Q: Which surface of the target does this antibody Fv cover?

A: It covers a stretch of beta strands and neighbouring loops on the chromophore lyase CpcT/CpeT of Paulinella chromatophora, where charged and hydrophobic side chains lie together. All structures and binding changes here come from computational prediction, not from laboratory measurement.

Q: The target sequence is: MSASLSQLVHQLSARFNNQQQAFDNPPLYAHIVVNCRPLVHLLPGSLLIEQSYAMDPLKPYRIRVLRAQTRDEKLIIFSYSLSDEQKYWGSVYEPERMLKIEEKDLQAIEGCNYIVRKKNSNFIGEVEPGCRCLVDRKGVTTYIVSKFELTNKGEMRTLDRGHNPVTHEQLWGSLGGVFEFNRTTDFSKEIPYDWIEEWKK

The starting design is: VH: QVQLVQSGSELKKPGASVKVSCKASGYTFTTYDMNWVRQAPGQGLEWMGWINPRTGDTTYAQGFTGRFVFSLDTSVSTAYLQISSLKAEDTAVYYCAREWFSGYEDFDYWGQGTLVTVSS VL: DIQLTQSPSFLSASVGDRVTITCRASQGIDYYLAWYQQKPGKAPKLLIYYASTLQSGVPSRFSGSGSGTEFTLTISSLQPEDFATYYCQQYNNWPTFGGGTKVEIK

In silico complex, binder last:
């Protein structure tokens, strides 16, 4: 289990880009950049994630702190929002700004953790069951159905959809397609050795 | 708009072969694994295995490692199930079913089923 | 293989009834359980996955619950179109299906 946690954090620690998919399908898929980078001064497994349109990389539409851990022999990615998110936009490109994020700035997002399984060499993560991950989008509250796959070849696939909490009708997100990302920058060498040693205990 | 359309019913004699097709539309064929599920008359559902359309890799459930062959033609977004040396006990409806990502998932879209009848 | 035992195998009910079907796994499967509805001559239709997440387009009278080894499908107010056979399926490992529960008109 500790080897799988280390591998998960290594595979998450990257910049991902769906350029091939976006350029081949411009009206169907936005061009997205996902940066996921170790917060080396915080608790082991902490990552800053910024998701942006490629033309606006310093104005992410989502910024979160993730924390990958083992709980009861399961891989869990805990999700945190940042107090005053806009203050930290673009920090994923500026390590000195990332160092200013403190544990007190993190607020756990109830119901938005990912349960992760390792399948062969791939990781499959899915938001907690129970339809409890609530997000307001364009004035409407939705619950998120969210799933990702990471391969050992640097591929990432994601599916995100928002649903009405009462009717369960899909209100936004893909109707049938997944976003397909390739690894474009590797941040895994930034993972502190102390984290790896802590996971061995 | 996701659709899986299977080839029509087949009536075969023991010892023959059959090839069932499953044509996919409304999604990127290579993104999802294709599964085959069998249902004998009056019986429940039985998973037969899957094929990965990106790699061609296959996995066959126990009991399906011989006469049953999965294949693909990605140029026409079609999966195939071939059954050789047909036996009477192969009489069943055969479904293709799509699963999310890589293996061991729920099946969100199903083909309409293909009845294969094997009788002498 | 992970075996799934559904109960009851058969159930008679009237329109408007609350119906509960159970699925028990031979070992822990966390939340990796799906429910399907199948009408005669038709392919199965996914209703619920991840134990409790409703598939798009499925009426909210359907709900799922459970984790580990014990799971339930509930239909809060049975409708005429709900008379069918229901299957659970686990996907914690190689997929296996329960034996089915036929819901018939009383």
């Amino acid at each position: 289990m500790s080897a799988s946690l280390s591998q998960l954090v290594h595979q998450l620690s990257a910049r991902f880009n769906n350029q091939q998919q976006a350029f081949d399908n411009p009206p169907l898929y936005a061009h997205i950049v996902v940066n996921c980078r170790p917060l080396v001064h915080l608790l082991p497994g902490s990552l800053l994630i910024e998701q942006s349109y490629a033309m606006d990389p310093l104005k992410p539409y989502r910024i979160r702190v993730l924390r990958a851990q083992t709980r009861d022999e399961k891989l869990i990615i805990f999700s945190y929002s940042l107090s005053d998110e806009q203050k930290y936009w673009g920090s994923v490109y500026e390590p000195e700004r990332m160092l200013k994020i403190e544990e007190k700035d993190l607020q756990a997002i109830e119901g938005c953790n990912y349960i992760v399984r390792k399948k062969n060499s791939n990781f499959i993560g899915e938001v907690e069951p129970g339809c409890r991950c609530l997000v307001d989008r364009k004035g409407v509250t939705t619950y998120i159905v969210s799933k990702f796959e990471l391969t050992n070849k640097g591929e990432m696939r994601t599916l995100d959809r928002g649903h009405n909490p009462v009717t369960h009708e899909q209100l936004w997100g893909s109707l049938g397609g997944v976003f397909e990302f390739n690894r474009t920058t590797d941040f895994s060498k930034e993972i502190p050795y102390d984290w790896i040693e802590e996971w061995k205990k | 708009q996701v659709q899986l359309v299977q080839s029509g019913s087949e009536l075969k004699k023991p010892g023959a072969s059959v090839k069932v097709s499953c044509k996919a539309s409304g999604y990127t064929f290579t993104t999802y694994d294709m599964n085959w599920v069998r249902q004998a008359p009056g019986q429940g559902l039985e998973w037969m295995g899957w094929i990965n359309p990106r790699t061609g890799d296959t996995t066959y459930a126990q009991g399906f490692t011989g006469r049953f062959v999965f294949s693909l033609d990605t140029s026409v977004s079609t999966a195939y199930l071939q059954i050789s040396s047909l036996k009477a006990e192969d009489t069943a409806v055969y479904y293709c079913a799509r699963e999310w990502f890589s293996g061991y998932e729920d099946f969100d879209y199903w083909g309409q089923g293909t009845l294969v009848t094997v009788s002498s | 293989d992970i075996q799934l035992t559904q109960s009851p195998s058969f159930l008679s009910a009237s329109v408007g009834d609350r119906v509960t079907i159970t699925c028990r796994a031979s070992q822990g499967i966390d939340y990796y359980l799906a429910w399907y509805q199948q009408k005669p001559g038709k392919a199965p239709k996914l209703l619920i996955y991840y134990a409790s997440t409703l598939q798009s387009g499925v009426p909210s009278r359907f709900s799922g619950s459970g984790s580990g080894t014990e799971f339930t499908l509930t239909i809060s107010s049975l409708q005429p179109e709900d008379f069918a056979t229901y299957y659970c399926q686990q996907y914690n490992n190689w997929p296996t299906f329960g034996g089915g529960t036929k819901v018939e008109i009383k």

How are the residues labelled?

A: HC and LC mark the binder's heavy and light chains, and residues without either label are the target's. Numbering is sequential along each chain, not by an antibody scheme.

Q: What does HC T31S with LC T53I do?

A: Predicted binding is reduced, so the starting design stays. In CDR-H1, HC Ser31 keeps threonine's hydrogen bonds to Arg157 and Glu180 but loses its contact with Val178. In CDR-L2, LC Ile53 rests against Val145, which threonine only grazes.

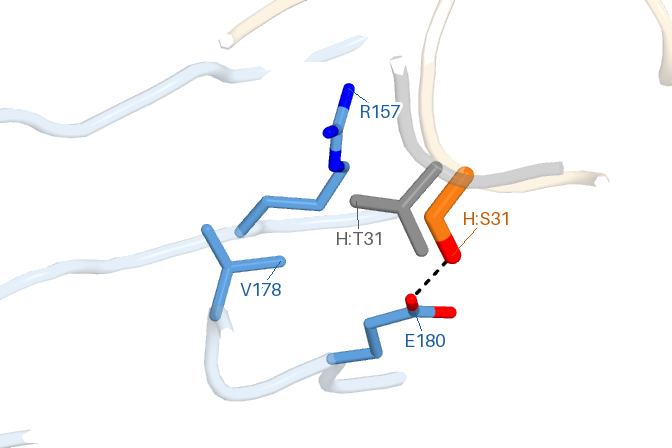
HC T31S beside Arg157, Val178 and Glu180, with the old side chain gray, the new one orange and target residues blue. Here and below, any dashes link polar atoms that lie close in one sampled model; the text counts only contacts that most of the models share.

Q: And HC Y104E, in CDR-H3?

A: Predicted binding is essentially unchanged, and the tyrosine stays. Glutamate trades the ring's contact with Lys119 for one with Ile124 and a salt bridge to Arg117. However, it sits near the like-charged Glu126, and HC Glu105 loses its own bridge to Arg117, so gains and losses may cancel.

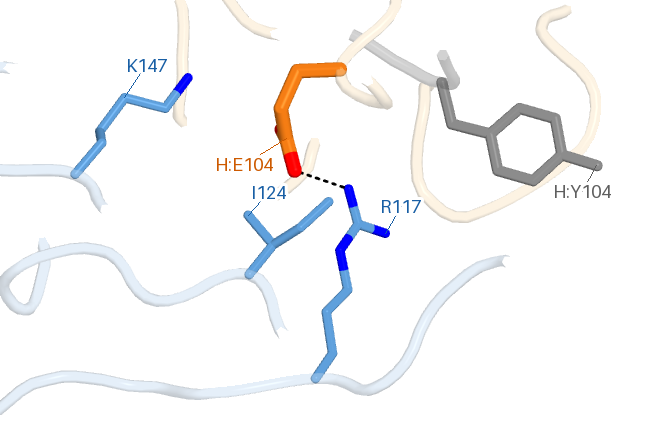
HC Y104E near Arg117, Ile124 and Lys147, with the old binder laid onto the new pose.

Q: How does HC T31S/S102T fare?

A: It makes no appreciable difference to predicted binding and is not kept. HC Thr102 preserves serine's hydrogen bond to Glu149 and adds one from its backbone, while HC Ser31 again gives up Val178.

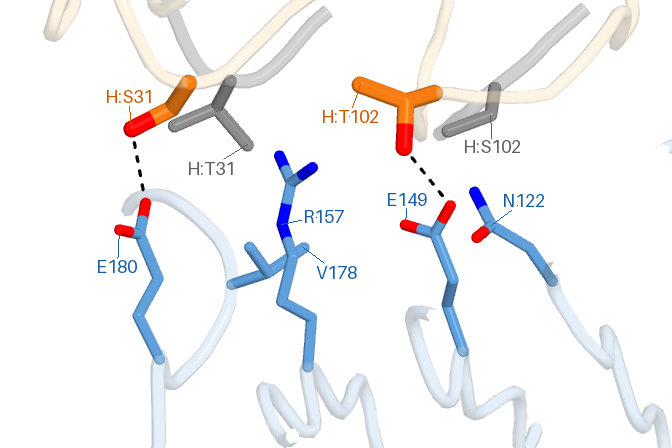
HC T31S/S102T with Glu149, Arg157, Val178 and Glu180.

Q: What about HC T31S alone?

A: It is predicted to stabilize the complex and becomes the best design so far. The bonds to Arg157 and Glu180 persist and the Val178 contact goes, which doesn't explain the gain. The comparison does suggest that LC T53I and HC S102T each offset this benefit earlier.

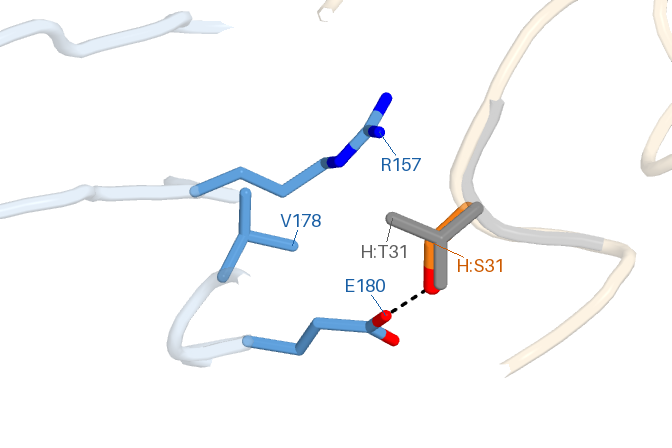
HC T31S with Arg157, Val178 and Glu180.

Q: What happens with HC W100D/F101W?

A: Predicted binding is greatly reduced, and the pair is dropped. Beforehand, HC Trp100 lies against Lys147 and Leu159, and HC Phe101 against Lys147, Phe148, Glu149, Arg157 and Val178. The variant cannot be placed reliably, so its contacts are unknown. Replacing a large ring with a small charged group plausibly costs nonpolar contact, though either substitution could be responsible.

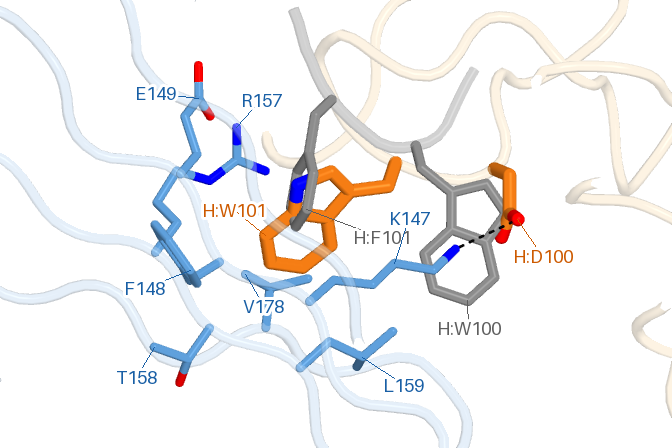
HC W100D/F101W with Lys147, Phe148, Arg157 and Leu159.

Q: And LC T53N?

A: Predicted binding stays about level, so threonine remains. It sits against Cys131, whereas asparagine only brushes the loop from Pro129 to Cys131. LC Tyr50 also loses its hydrogen bond to the Val127 backbone, apparently at little net cost.

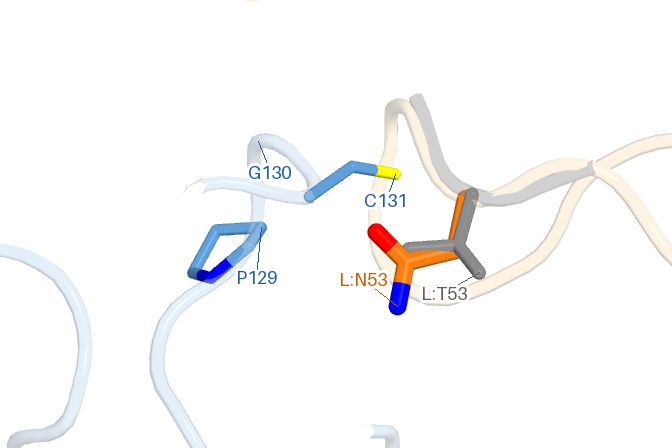
LC T53N beside Pro129, Gly130 and Cys131.

Q: What comes of HC E99G/S102G/D106E?

A: Predicted binding is improved, and all three carry forward. HC positions 99 and 106 have no lasting target contact before or after, and HC Gly102 loses serine's bond to Glu149. Elsewhere, HC Arg54 gains a salt bridge to Glu180, the HC Phe101 backbone bonds to Lys147, and HC Glu105 leaves both Arg117 and the like-charged Glu126. The flexible glycines may let CDR-H3 settle differently.

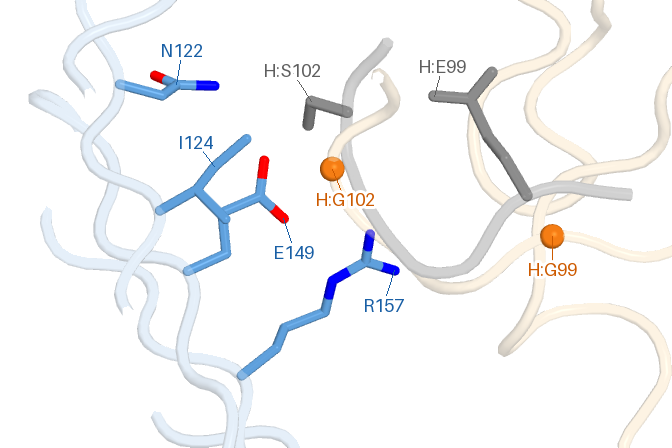
HC E99G/S102G with Asn122, Ile124, Glu149 and Arg157.

Q: How about HC T28S with LC Y32D/N92Y?

A: This variant is predicted to destabilize the complex severely and is discarded. HC Ser28 loses threonine's hydrogen bonds to Tyr29 and the Gly176 backbone. LC Asp32 forms a salt bridge with Arg117 in place of tyrosine's packing and hydrogen bond, and LC Tyr92 loses a backbone bond to Lys119. The new charge pair seems unable to repay these scattered losses.

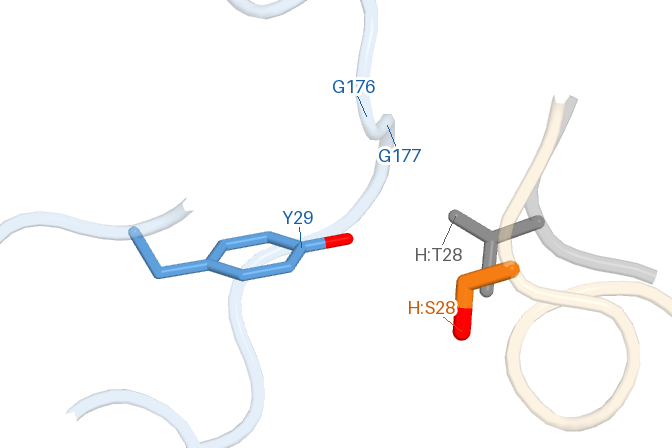
HC T28S beside Tyr29, Gly176 and Gly177.

Q: And HC F101D with LC Y31H/Y32W?

A: Predicted binding falls sharply, so none is kept. HC Phe101 spans a broad patch including Phe148, Leu159 and Val178. Aspartate instead pairs with Lys119 and Arg157, close to the negative Glu149, and the binder shifts. LC His31 keeps Pro129 but loses Ile115, while LC Trp32 touches Ile115 and Arg117. Losing the phenylalanine's packing may contribute, but that effect is not isolated.

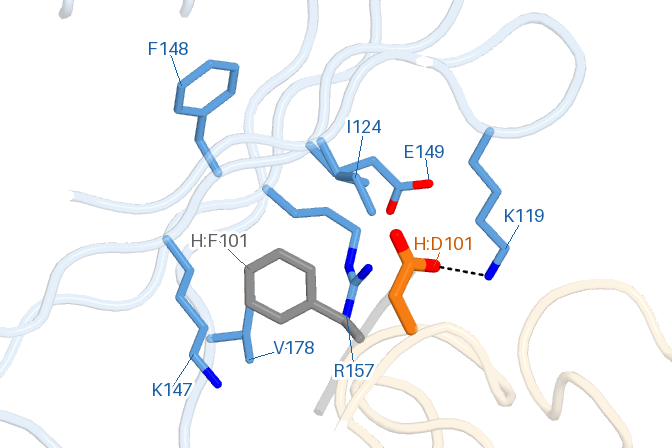
HC F101D with Lys119, Phe148, Glu149 and Arg157.

Q: What does HC F101S/E105Y with LC T53R give?

A: Improved predicted binding, making it the best design so far. HC Ser101 hydrogen-bonds to Glu149, and HC Tyr105 lies against Ile124 and Lys147, where glutamate had no stable contact. LC Arg53 exchanges threonine's Cys131 contact for Val145 and a salt bridge to Glu126. The binder shifts, and HC Trp100 now covers most of the phenylalanine's former patch, which may be why that ring can be spared.

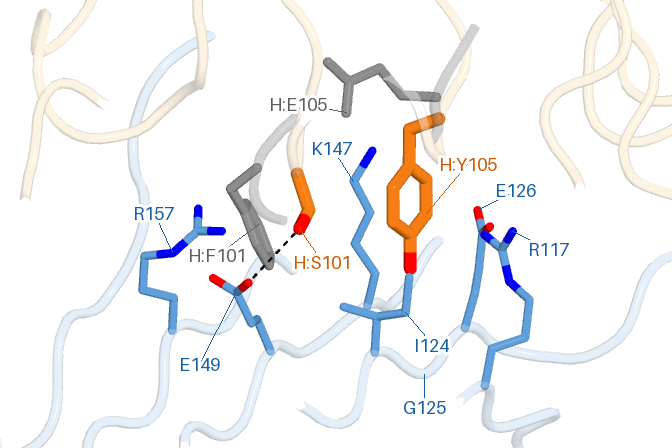
HC F101S/E105Y with Ile124, Glu126, Lys147 and Glu149.

Q: What about HC Y32W with LC Y32E/Y50N/L54F?

A: The set is predicted to destabilize the complex and is left behind. HC Trp32 gains Leu159 but loses tyrosine's hydrogen bond to Arg161. LC Glu32 adds a salt bridge to Arg117, and LC Phe54 meets His168 as leucine does. LC Asn50 bonds to Glu126 but forfeits the ring's spread over Glu126, Glu128 and Pro129 and the bond to the Val127 backbone, a plausible source of the loss.

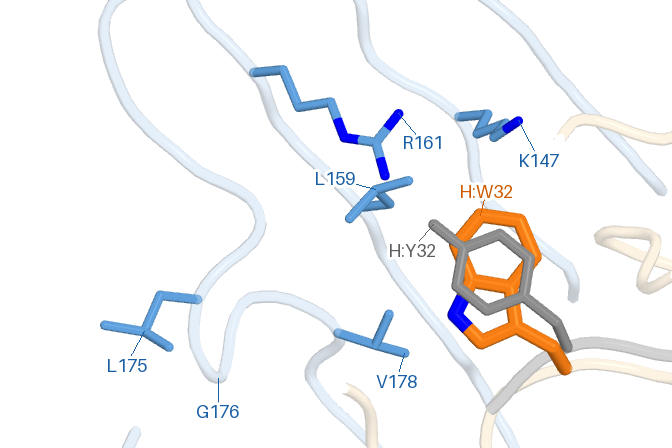
HC Y32W with Leu159, Arg161 and Val178.

Q: And HC W100F/S101Y/Y109S with LC Y31W?

A: Predicted binding is slightly improved, and all four are adopted. HC Phe100 holds most of tryptophan's patch, though not Thr158 or Leu159. HC Tyr101 replaces serine's bond to Glu149 with packing against Ile124 and Glu149, plus hydrogen bonds to Asn122 and the Lys119 backbone. That longer reach may supply the gain. LC Trp31 keeps the Pro129 contact, and HC position 109 makes no consistent contact either way.

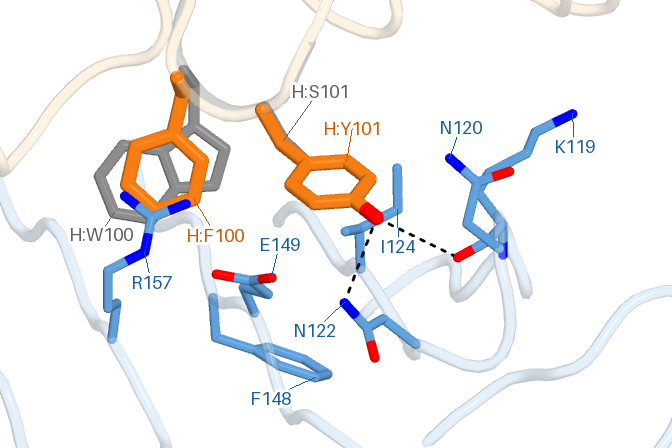
HC W100F/S101Y with Lys119, Asn122, Ile124, Phe148 and Glu149.

Q: How does HC Y105I compare?

A: Predicted binding is about the same, so tyrosine is retained. Isoleucine keeps Ile124 but loses Glu126, Lys147 and a hydrogen bond to the Gly125 backbone. Hydrophobic contact with Ile124 may be enough here, or gains elsewhere, such as HC Phe100 reaching Leu159, may compensate.

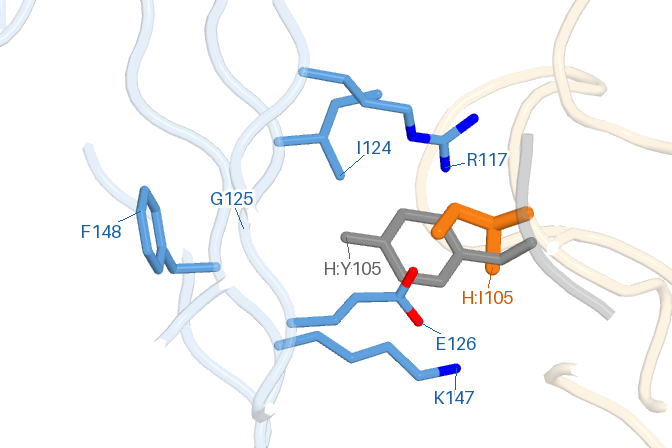
HC Y105I with Ile124, Gly125, Glu126 and Lys147.

Q: What does HC F100D with LC S56D do?

A: It is predicted to destabilize the complex strongly and is not kept. Beforehand, HC Phe100 nestles against Lys147, Phe148, Arg157 and Val178, while LC Ser56 only skims His168, Glu169 and Gln170. No trustworthy arrangement emerges for the variant. Both variants with HC Asp100 behave this way, which suggests that the ring matters, although neither changes it alone.

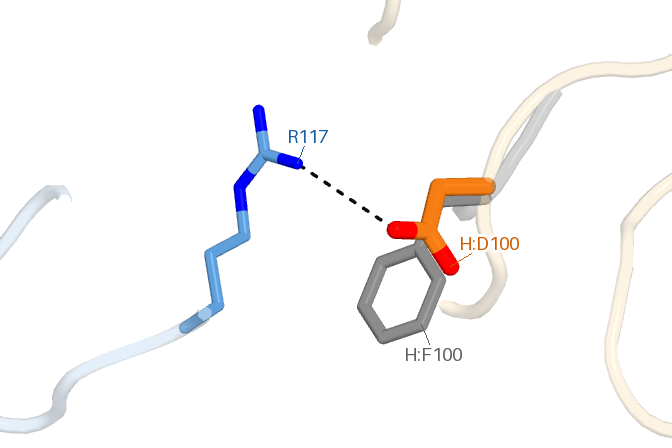
HC F100D with Arg117, the old binder laid onto the new pose.

Q: Which design is best overall?

A: The one carrying HC T31S/E99G/W100F/F101Y/S102G/E105Y/D106E/Y109S and LC Y31W/T53R. Its predicted binding is greatly improved over the start, and its interface is modelled with confidence.

Its sequence is: VH: QVQLVQSGSELKKPGASVKVSCKASGYTFTSYDMNWVRQAPGQGLEWMGWINPRTGDTTYAQGFTGRFVFSLDTSVSTAYLQISSLKAEDTAVYYCARGFYGGYYEFDSWGQGTLVTVSS VL: DIQLTQSPSFLSASVGDRVTITCRASQGIDWYLAWYQQKPGKAPKLLIYYASRLQSGVPSRFSGSGSGTEFTLTISSLQPEDFATYYCQQYNNWPTFGGGTKVEIK

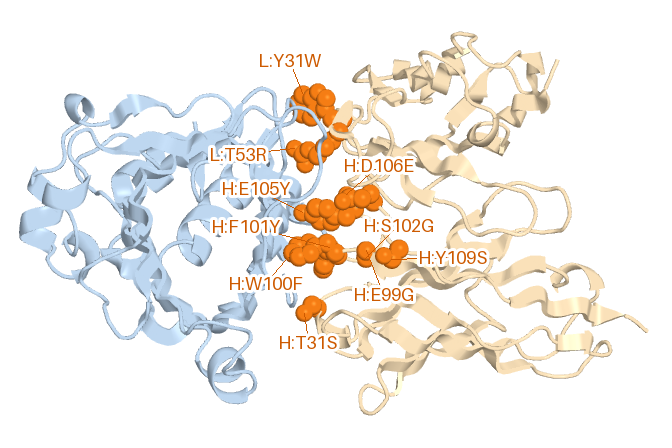
The whole final complex, with the target pale blue, the binder pale orange and side chains that differ from the start as orange spheres.

Q: What does this target want from a binder?

A: The predictions favor a CDR-H3 that lays rings across the strands: phenylalanine or tryptophan at HC 100 against the Lys147, Phe148, Arg157 and Val178 patch, tyrosine at HC 101, and tyrosine or isoleucine at HC 105 against Ile124. Glycines at HC 99 and 102 may help the loop fit.

Around that core, they favor serine at HC 31, bonding to Arg157 and Glu180. The best design also has HC Thr28 bonding to Tyr29, LC Tyr32 against Arg117, LC Tyr50 over Pro129 and LC Arg53 paired with Glu126, though the support for these comes from combined substitutions.

They disfavor swapping interface rings for acidic side chains, especially aspartate. Despite the target's lysines and arginines, no variant with such a swap improves predicted binding, even when a new salt bridge forms.